The target was the putative HTH-type transcriptional regulator YvaP, from the Terrabacteria group.

Target sequence: MKNFEMCPRFEKAVDLLSKRWVALIVFVLIPGPCRFGEIESCLSNLSGKVLSDRLKELENEGIVQRTVYPDIPVRIEYSLTAKGTALAPILKEIGNWSSEWVELGAGSPS

Starting binder sequence: SRAEELKSKIRAMLERHKDGPNMGEILEEALDLKKKILEESNPEERRSVLRFFEREFREFLKRILQ

A model of the two together, with the target as the first chain:
Amino acid sequence: MKNFEMCPRFEKAVDLLSKRWVALIVFVLIPGPCRFGEIESCLSNLSGKVLSDRLKELENEGIVQRTVYPDIPVRIEYSLTAKGTALAPILKEIGNWSSEWVELGAGSPS
Amino acid sequence: SRAEELKSKIRAMLERHKDGPNMGEILEEALDLKKKILEESNPEERRSVLRFFEREFREFLKRILQ
């Protein structure tokens, strides 16, 4: 049973990538930095509380950077880090694989 | 102009994906376009083209994700 467990780094990466909202937030941030409301408007099925928690999680993982500008009022922007941007090729391949192999349930008459 | 050519490429890319998007292809093309903007536009035009890209891509995502 000594090889029962997966590599911890690989397991953590798979767990992270399994979260639908990770891919969505990366997509929103690809072109450049966004304020919270701009992200929220793209992800209308997430409450602001949930989005806030997800952004904190991504910040803790080093995928998203939260930048505070000392404007009046204070302006907060979210952007992808180099680590976050490095997820893009992986998400690309998930998209390619899913386009070829994933079926969406209902048997439709072709 | 070079800026208008880049904006046209941005619109064409988004149009290709509006009906049945492959998110992997969209991601690859968006990254390629961002790189192309950074490499091919002069500094004065670059900011304008990047803002155009950001706005158009964000509006596109709103439509396909909502």

All complexes described here were modeled, and the binding outcomes drawn from them are predictions rather than measurements.

Trial 1 made the replacement E15D in the binder's first helix, where Glu15 had no lasting contact with the target. Predicted binding was essentially unchanged, and the starting design remained the incumbent. Asp15 also stayed off the interface, which probably explains why shortening the side chain mattered little. Elsewhere, binder Leu31 picked up a contact with target Ala88.

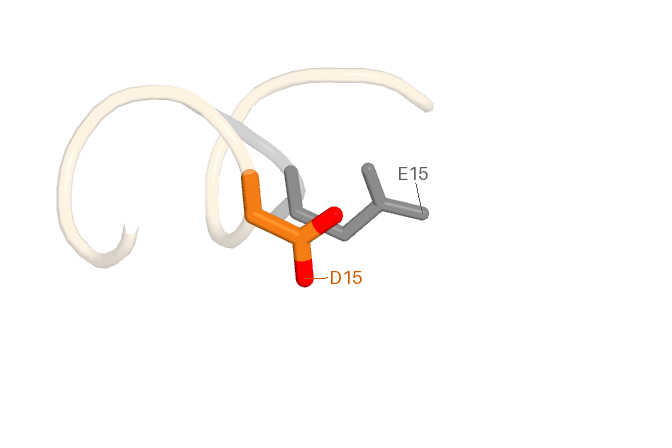
E15D, with the old side chain in gray and the new in orange; target residues are blue in the close-ups, but none is near enough to appear here. Each close-up shows one of several predicted models, with close polar atoms joined by dashes; the text counts only contacts that most of the models share.

Trial 2 tested M23F in the second helix, where Met23 rested against target Phe27. The replacement was predicted to be neutral. Phe23 met the same partner, and binder Leu31 again reached target Ala88. An aromatic ring apparently covered this hydrophobic spot about as well as a flexible methionine.

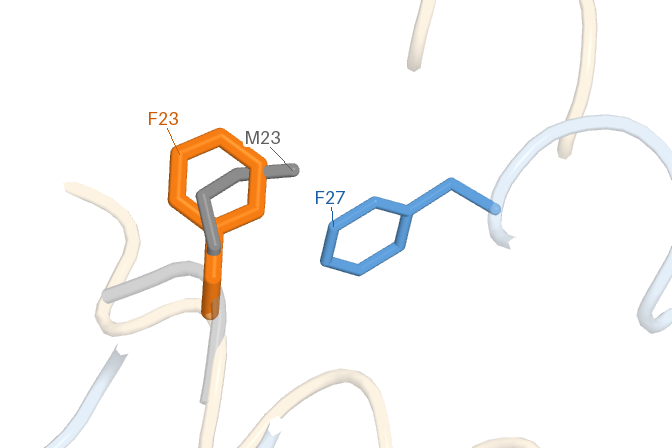
M23F beside target Phe27.

Trial 3 combined K34N/F57Y. Binder Lys34 hydrogen-bonded to the backbone of target Ile30 and Pro31, and both it and binder Phe57, in the third helix, lay against that proline. The calculation neither favored nor disfavored the pair. Asn34 kept only the bond to Ile30, while Tyr57 added packing and a backbone hydrogen bond with target Phe27. A loss at one position may have canceled a gain at the other.

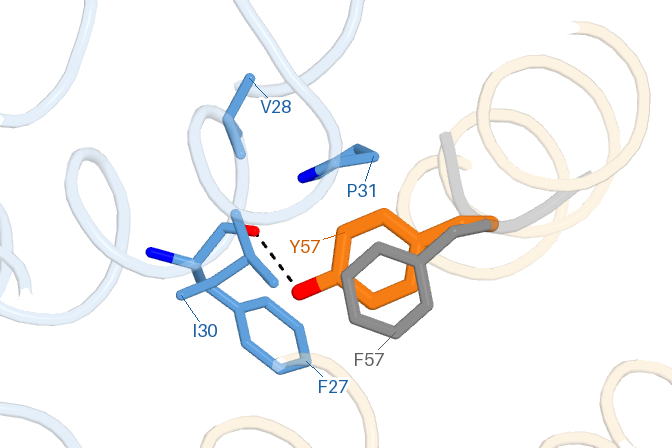
F57Y with target Phe27, Val28, Ile30 and Pro31.

In trial 4, E54Y replaced a third-helix glutamate that touched target Pro31. By the model, the variant was about as likely to bind as the incumbent. Tyr54 hydrogen-bonded to the Pro31 backbone and extended along the target loop over Gly32 and Pro33, so wider coverage of this loop was not enough in itself.

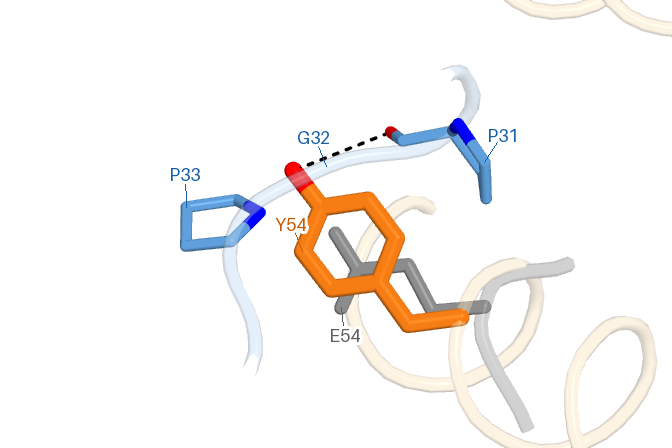
E54Y at target Pro31, Gly32 and Pro33.

Trial 5 reversed a charge with E25K, at a second-helix position that only grazed target Asn96. This left predicted binding much as it was. Lys25 was just as peripheral, which suggests that neither charge had much to interact with. The contact between binder Leu31 and target Ala88 reappeared.

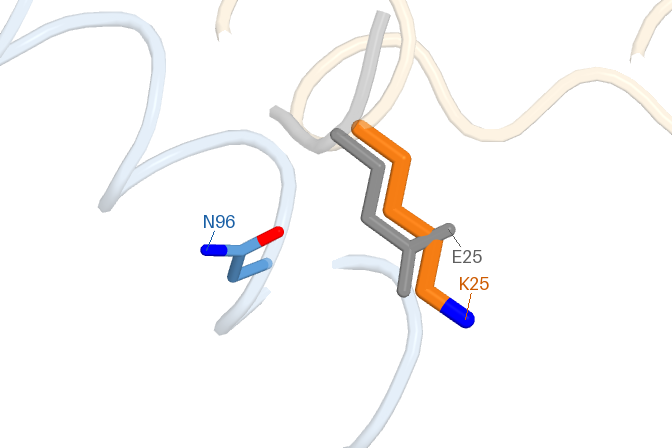
E25K near target Asn96.

Trial 6 introduced G24H/L61W/L65Y. Binder Gly24 sat just within reach of target Leu91, Lys92, Gly95 and Asn96, while binder Leu61 contacted target Phe27 and Val28, and binder Leu65 contacted target Leu24. The set was disfavored by the calculation. The model could not place the variant reliably, so its contacts are unknown. Three larger side chains may have crowded the interface, but none can be singled out.

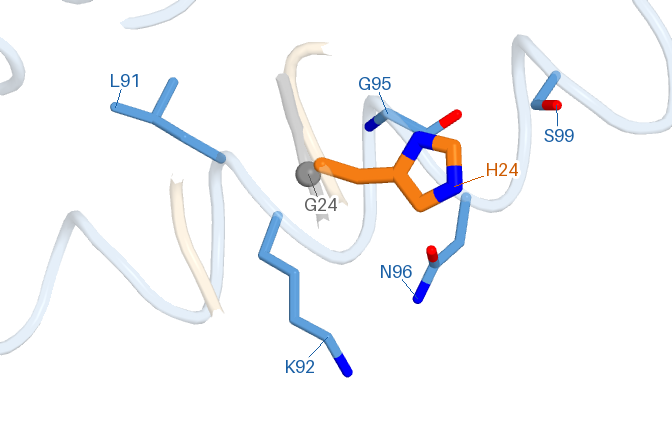
G24H with target Leu91, Lys92, Gly95, Asn96 and Ser99.

Trial 7, M23V/G24H, altered the methionine on target Phe27 and the glycine facing the target helix around Lys92. Together the replacements were predicted to be neutral. Val23 nearly lost touch with Phe27, whereas His24 settled against target Lys92 and Gly95. Histidine could therefore be accommodated, at least beside a smaller neighbor, and its contacts may have offset those that valine gave up.

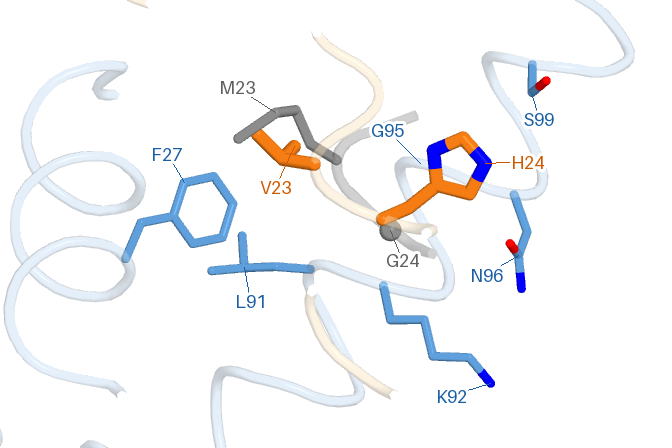
M23V/G24H with target Phe27, Leu91, Lys92, Gly95, Asn96 and Ser99.

Trial 8 applied M23E/L27F/L65E. Binder Met23 and Leu65 covered target Phe27 and Leu24, respectively, and binder Leu27 nestled among target Phe27, Ile30, Ala88, Leu91 and Lys92. Predicted binding was reduced, and no dependable arrangement of the complex emerged. Carboxylates are costly to bury against hydrophobic surface, and phenylalanine may have fitted poorly into the leucine's space; either could have contributed.

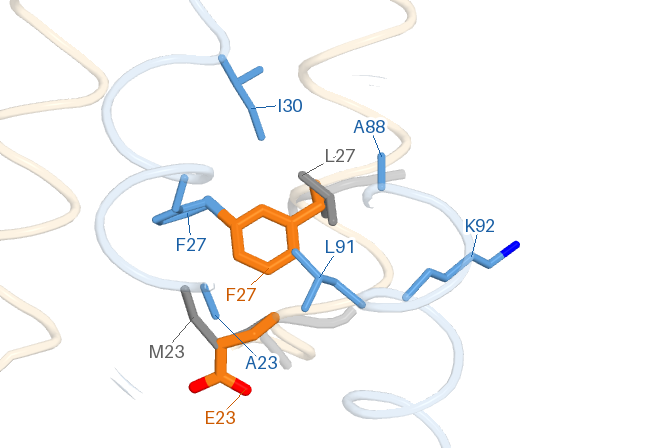
M23E/L27F among target Ala23, Phe27, Ile30, Ala88, Leu91 and Lys92.

In trial 9, F57L removed an aromatic ring that lay on target Pro31. The calculation showed no clear preference. Leu57 retained the proline contact, although binder Leu65 came away from target Leu24. An aliphatic side chain seemed able to do what phenylalanine had done here.

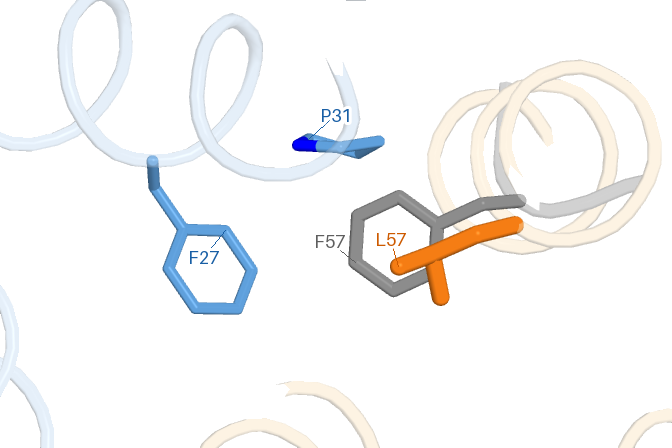
F57L beside target Phe27 and Pro31.

Trial 10 paired K9E/E54L. Lys9, in the binder's first helix, lay away from the interface, and Glu54 touched target Pro31. Predicted binding stayed about level. Glu9 found no partner and Leu54 kept the same one, giving no sign that a hydrophobic residue at position 54 was an advantage.

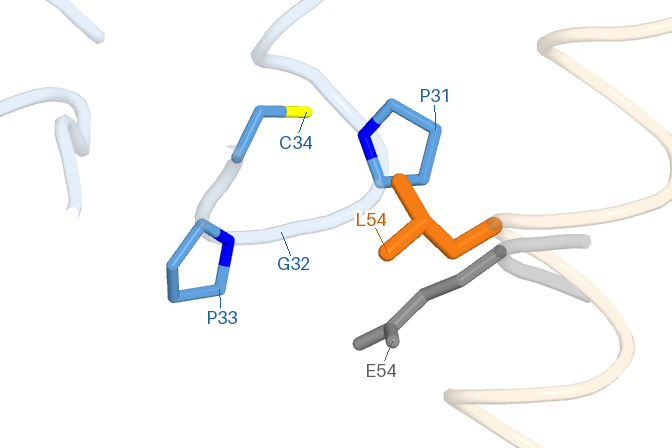
E54L with target Pro31, Gly32, Pro33 and Cys34.

Trial 11 made the replacements K34I/L61W/K62V. Binder Lys34 supplied hydrogen bonds to the backbone of target Ile30 and Pro31, Leu61 met target Phe27 and Val28, and Lys62 lay along target Ser41 and Cys42. By the model, this variant was far less likely to bind, and its position on the target was uncertain. Isoleucine cannot make the lysine's side-chain hydrogen bonds, and tryptophan may have been too bulky. Trial 6 had also included L61W, though neither trial isolated it.

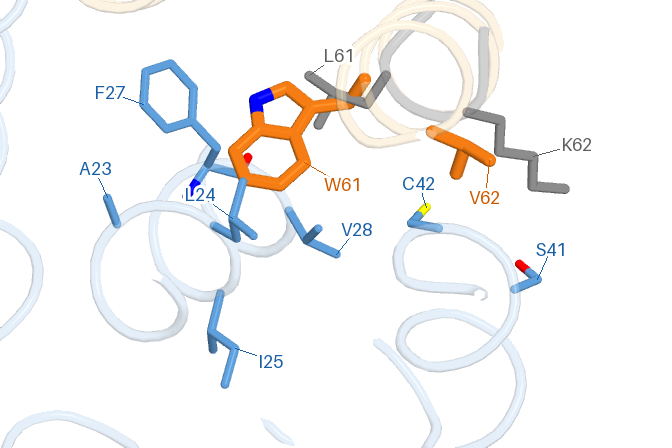
L61W/K62V, laid onto the earlier design's pose, with target Ala23, Leu24, Ile25, Phe27, Val28, Ser41 and Cys42.

Trial 12 tested E28W/R58N. Binder Glu28 leaned on target Lys92, while binder Arg58 formed a salt bridge with target Glu38 and touched Cys34 and Cys42 beside it. The pair was predicted to be deleterious and gave no trustworthy binding geometry. Each replacement removed a charge that faced an opposite one on the target, so lost electrostatic complementarity is a plausible cause.

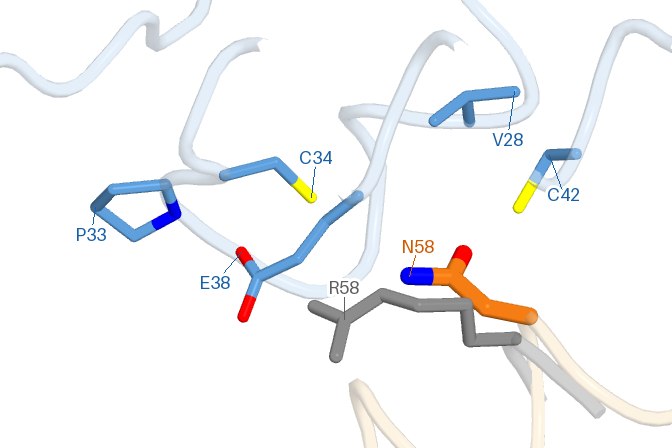
R58N with target Val28, Pro33, Cys34, Glu38 and Cys42.

Trial 13 made the single replacement G24D, at the glycine that skimmed target Leu91, Lys92, Gly95 and Asn96. The calculation strongly disfavored it, and the binder could not be positioned with confidence. Since histidine had been tolerated in trial 7, size alone is an unlikely explanation. A short carboxylate pressed toward the target helix may have lost water without finding a partner, despite the nearby lysine.

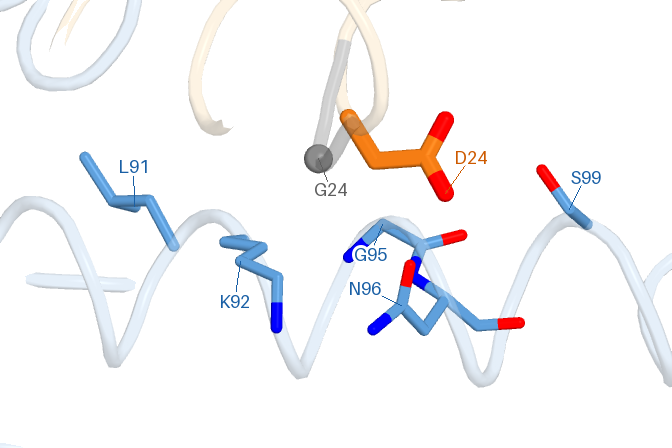
G24D facing target Leu91, Lys92, Gly95, Asn96 and Ser99.

In trial 14, E54Q exchanged the acid on target Pro31 for its amide. Predicted binding was improved, and the variant became the incumbent. Gln54 touched target Gly32 as well as Pro31, and binder Leu31 contacted target Ala88. Both additions had also appeared in neutral trials, so the contacts do not explain the gain. Nor does charge removal alone, given the results with tyrosine and leucine; a modestly sized polar group may simply have suited the loop's backbone.

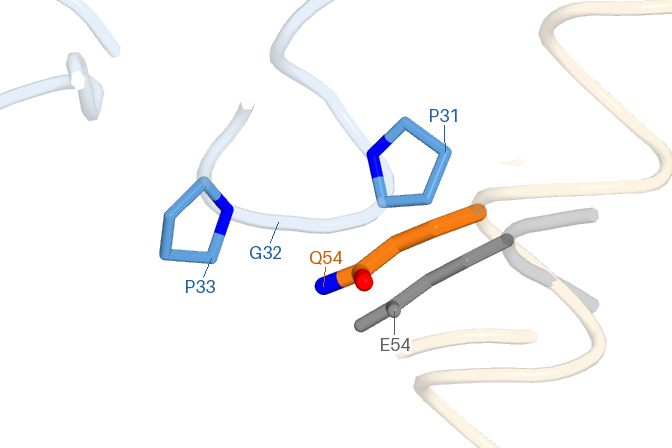
E54Q at target Pro31, Gly32 and Pro33.

Trial 15 added F57Y/L61A. In the incumbent, Phe57 touched target Phe27 and Pro31, and Leu61, one helical turn along, touched target Phe27 and Val28. The pair was favored by the calculation and carried forward. Tyr57 hydrogen-bonded to the backbone of target Phe27 and also reached Val28, while Ala61 met target Cys42. Binder Ile64 and Leu65 both gained contact with target Phe27. The small alanine may have made room for the tyrosine and let the helix settle closer, although neither replacement was tested alone.

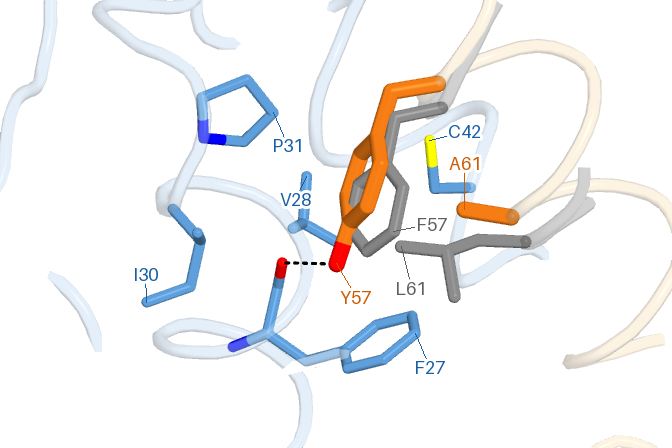
F57Y/L61A with target Phe27, Val28, Ile30, Pro31 and Cys42.

Trial 16 introduced A30L/L31Y in the second helix. Binder Ala30 only brushed target Ile30, whereas binder Leu31 packed against both that residue and target Ala88. Predicted binding was sharply reduced. Leu30 remained marginal and Tyr31 held no stable contact. Binder Leu27 also lost target Ile30, and binder Gln66 lost a hydrogen bond to target Ser44. The larger side chains probably disturbed a close aliphatic fit around the isoleucine.

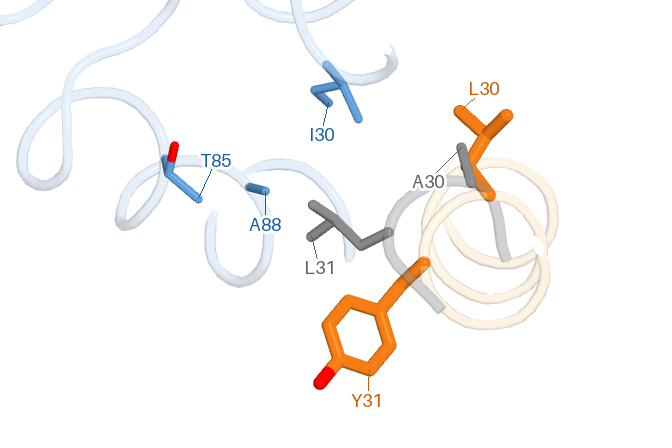
A30L/L31Y near target Ile30, Thr85 and Ala88.

Trial 17 combined E15D/V49A/A61L. Binder Glu15 and Val49 had no regular partners on the target, and Ala61 touched target Cys42. The set was predicted to be strongly deleterious. Leu61 regained target Phe27 and Val28, but binder Tyr57 lost its packing on both, and binder Gln54 lost target Gly32. This suggests that leucine and tyrosine competed for one surface, though an effect of V49A on the binder's own fold cannot be excluded.

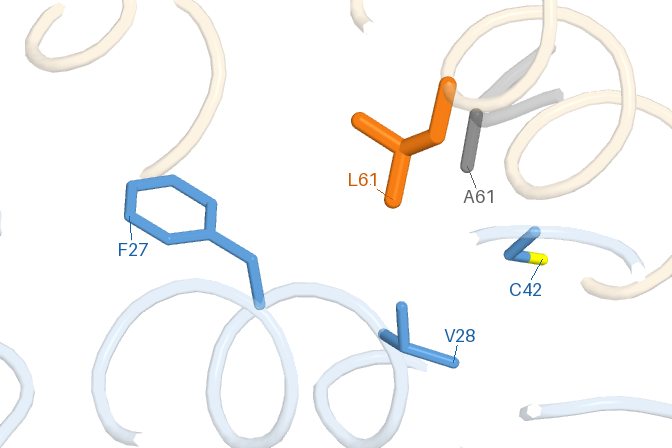
A61L with target Phe27, Val28 and Cys42.

Trial 18 applied S8A/M23F/L50M. Of the three original residues, only Met23 engaged the target, at Phe27. The variant was more likely to bind, by the model, and took over as incumbent. Phe23 spanned target Ala23 and Phe27, Met50 lightly touched target Pro31, and binder Ala61 left target Cys42. The broader aromatic contact may have helped, but M23F alone had been neutral in the starting design, so the gain may have depended on the intervening changes or on its two companions.

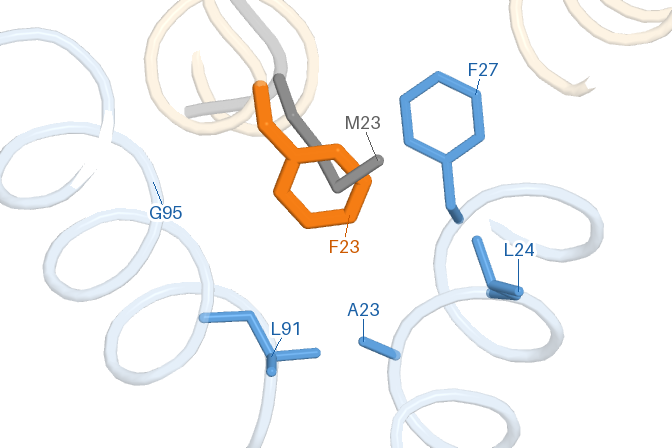
M23F among target Ala23, Leu24, Phe27, Leu91 and Gly95.

Trial 19 tested K34E/Q54W. Binder Lys34 and Gln54 hydrogen-bonded to the backbone of target Ile30 and Pro31, respectively, and both rested on the proline. The calculation disfavored the pair by a wide margin, and the incumbent stood. Trp54 kept its backbone bond and spread over target Gly32 and Pro33, but Glu34 retained only a faint contact with target Ile30. Putting a carboxylate in place of a hydrogen-bond donor near backbone carbonyls is the likelier cause, though tryptophan may have contributed.

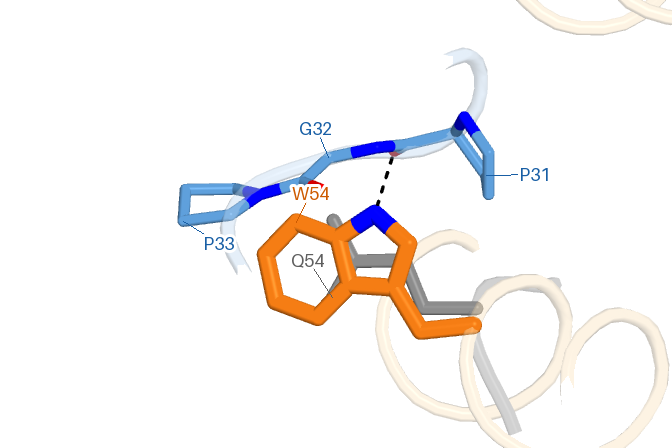
Q54W at target Pro31, Gly32 and Pro33.

The best design overall came from trial 18 and carried S8A/M23F/L50M/E54Q/F57Y/L61A. Its interface was modeled with confidence, and its predicted binding was greatly improved over the start.

Final binder sequence: SRAEELKAKIRAMLERHKDGPNFGEILEEALDLKKKILEESNPEERRSVMRFFQREYREFAKRILQ

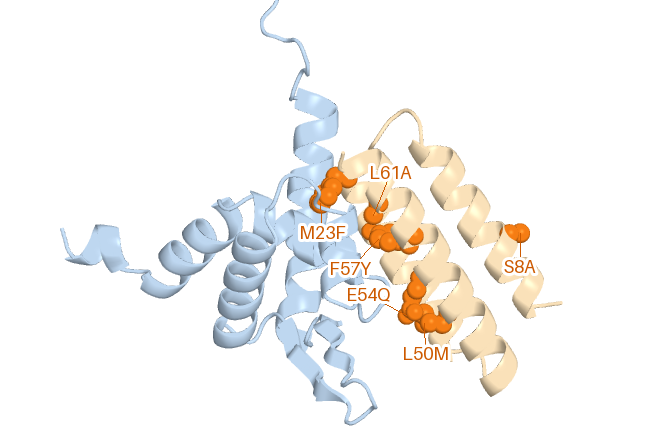
The whole final complex, with the target in pale blue, the binder in pale orange and side chains that differ from the start as orange spheres.

The predictions favored a binder that surrounded target Phe27 and Ile30 with hydrophobic side chains, here Phe23, Ile26, Leu27, Leu31, Ile64 and Leu65. They also favored hydrogen-bond donors for the target's exposed backbone: binder Lys34 to target Ile30, Gln54 to target Pro31, and Tyr57 to target Phe27, with a small alanine at position 61 beside the tyrosine. Around this core, binder Glu28 and Arg58 formed salt bridges with target Lys92 and Glu38, binder Phe53 rested on target Pro31, and binder Lys62 lay along target Ser41 and Cys42.

The clearest thing to avoid, by the model, was aspartate at binder position 24. Combined replacements also argued, less directly, against acids at binder positions 23, 34 and 65, extra bulk at 27, 30 and 31, and loss of the charges at 28 and 58. At position 61 they argued against tryptophan, and against leucine once Tyr57 was present.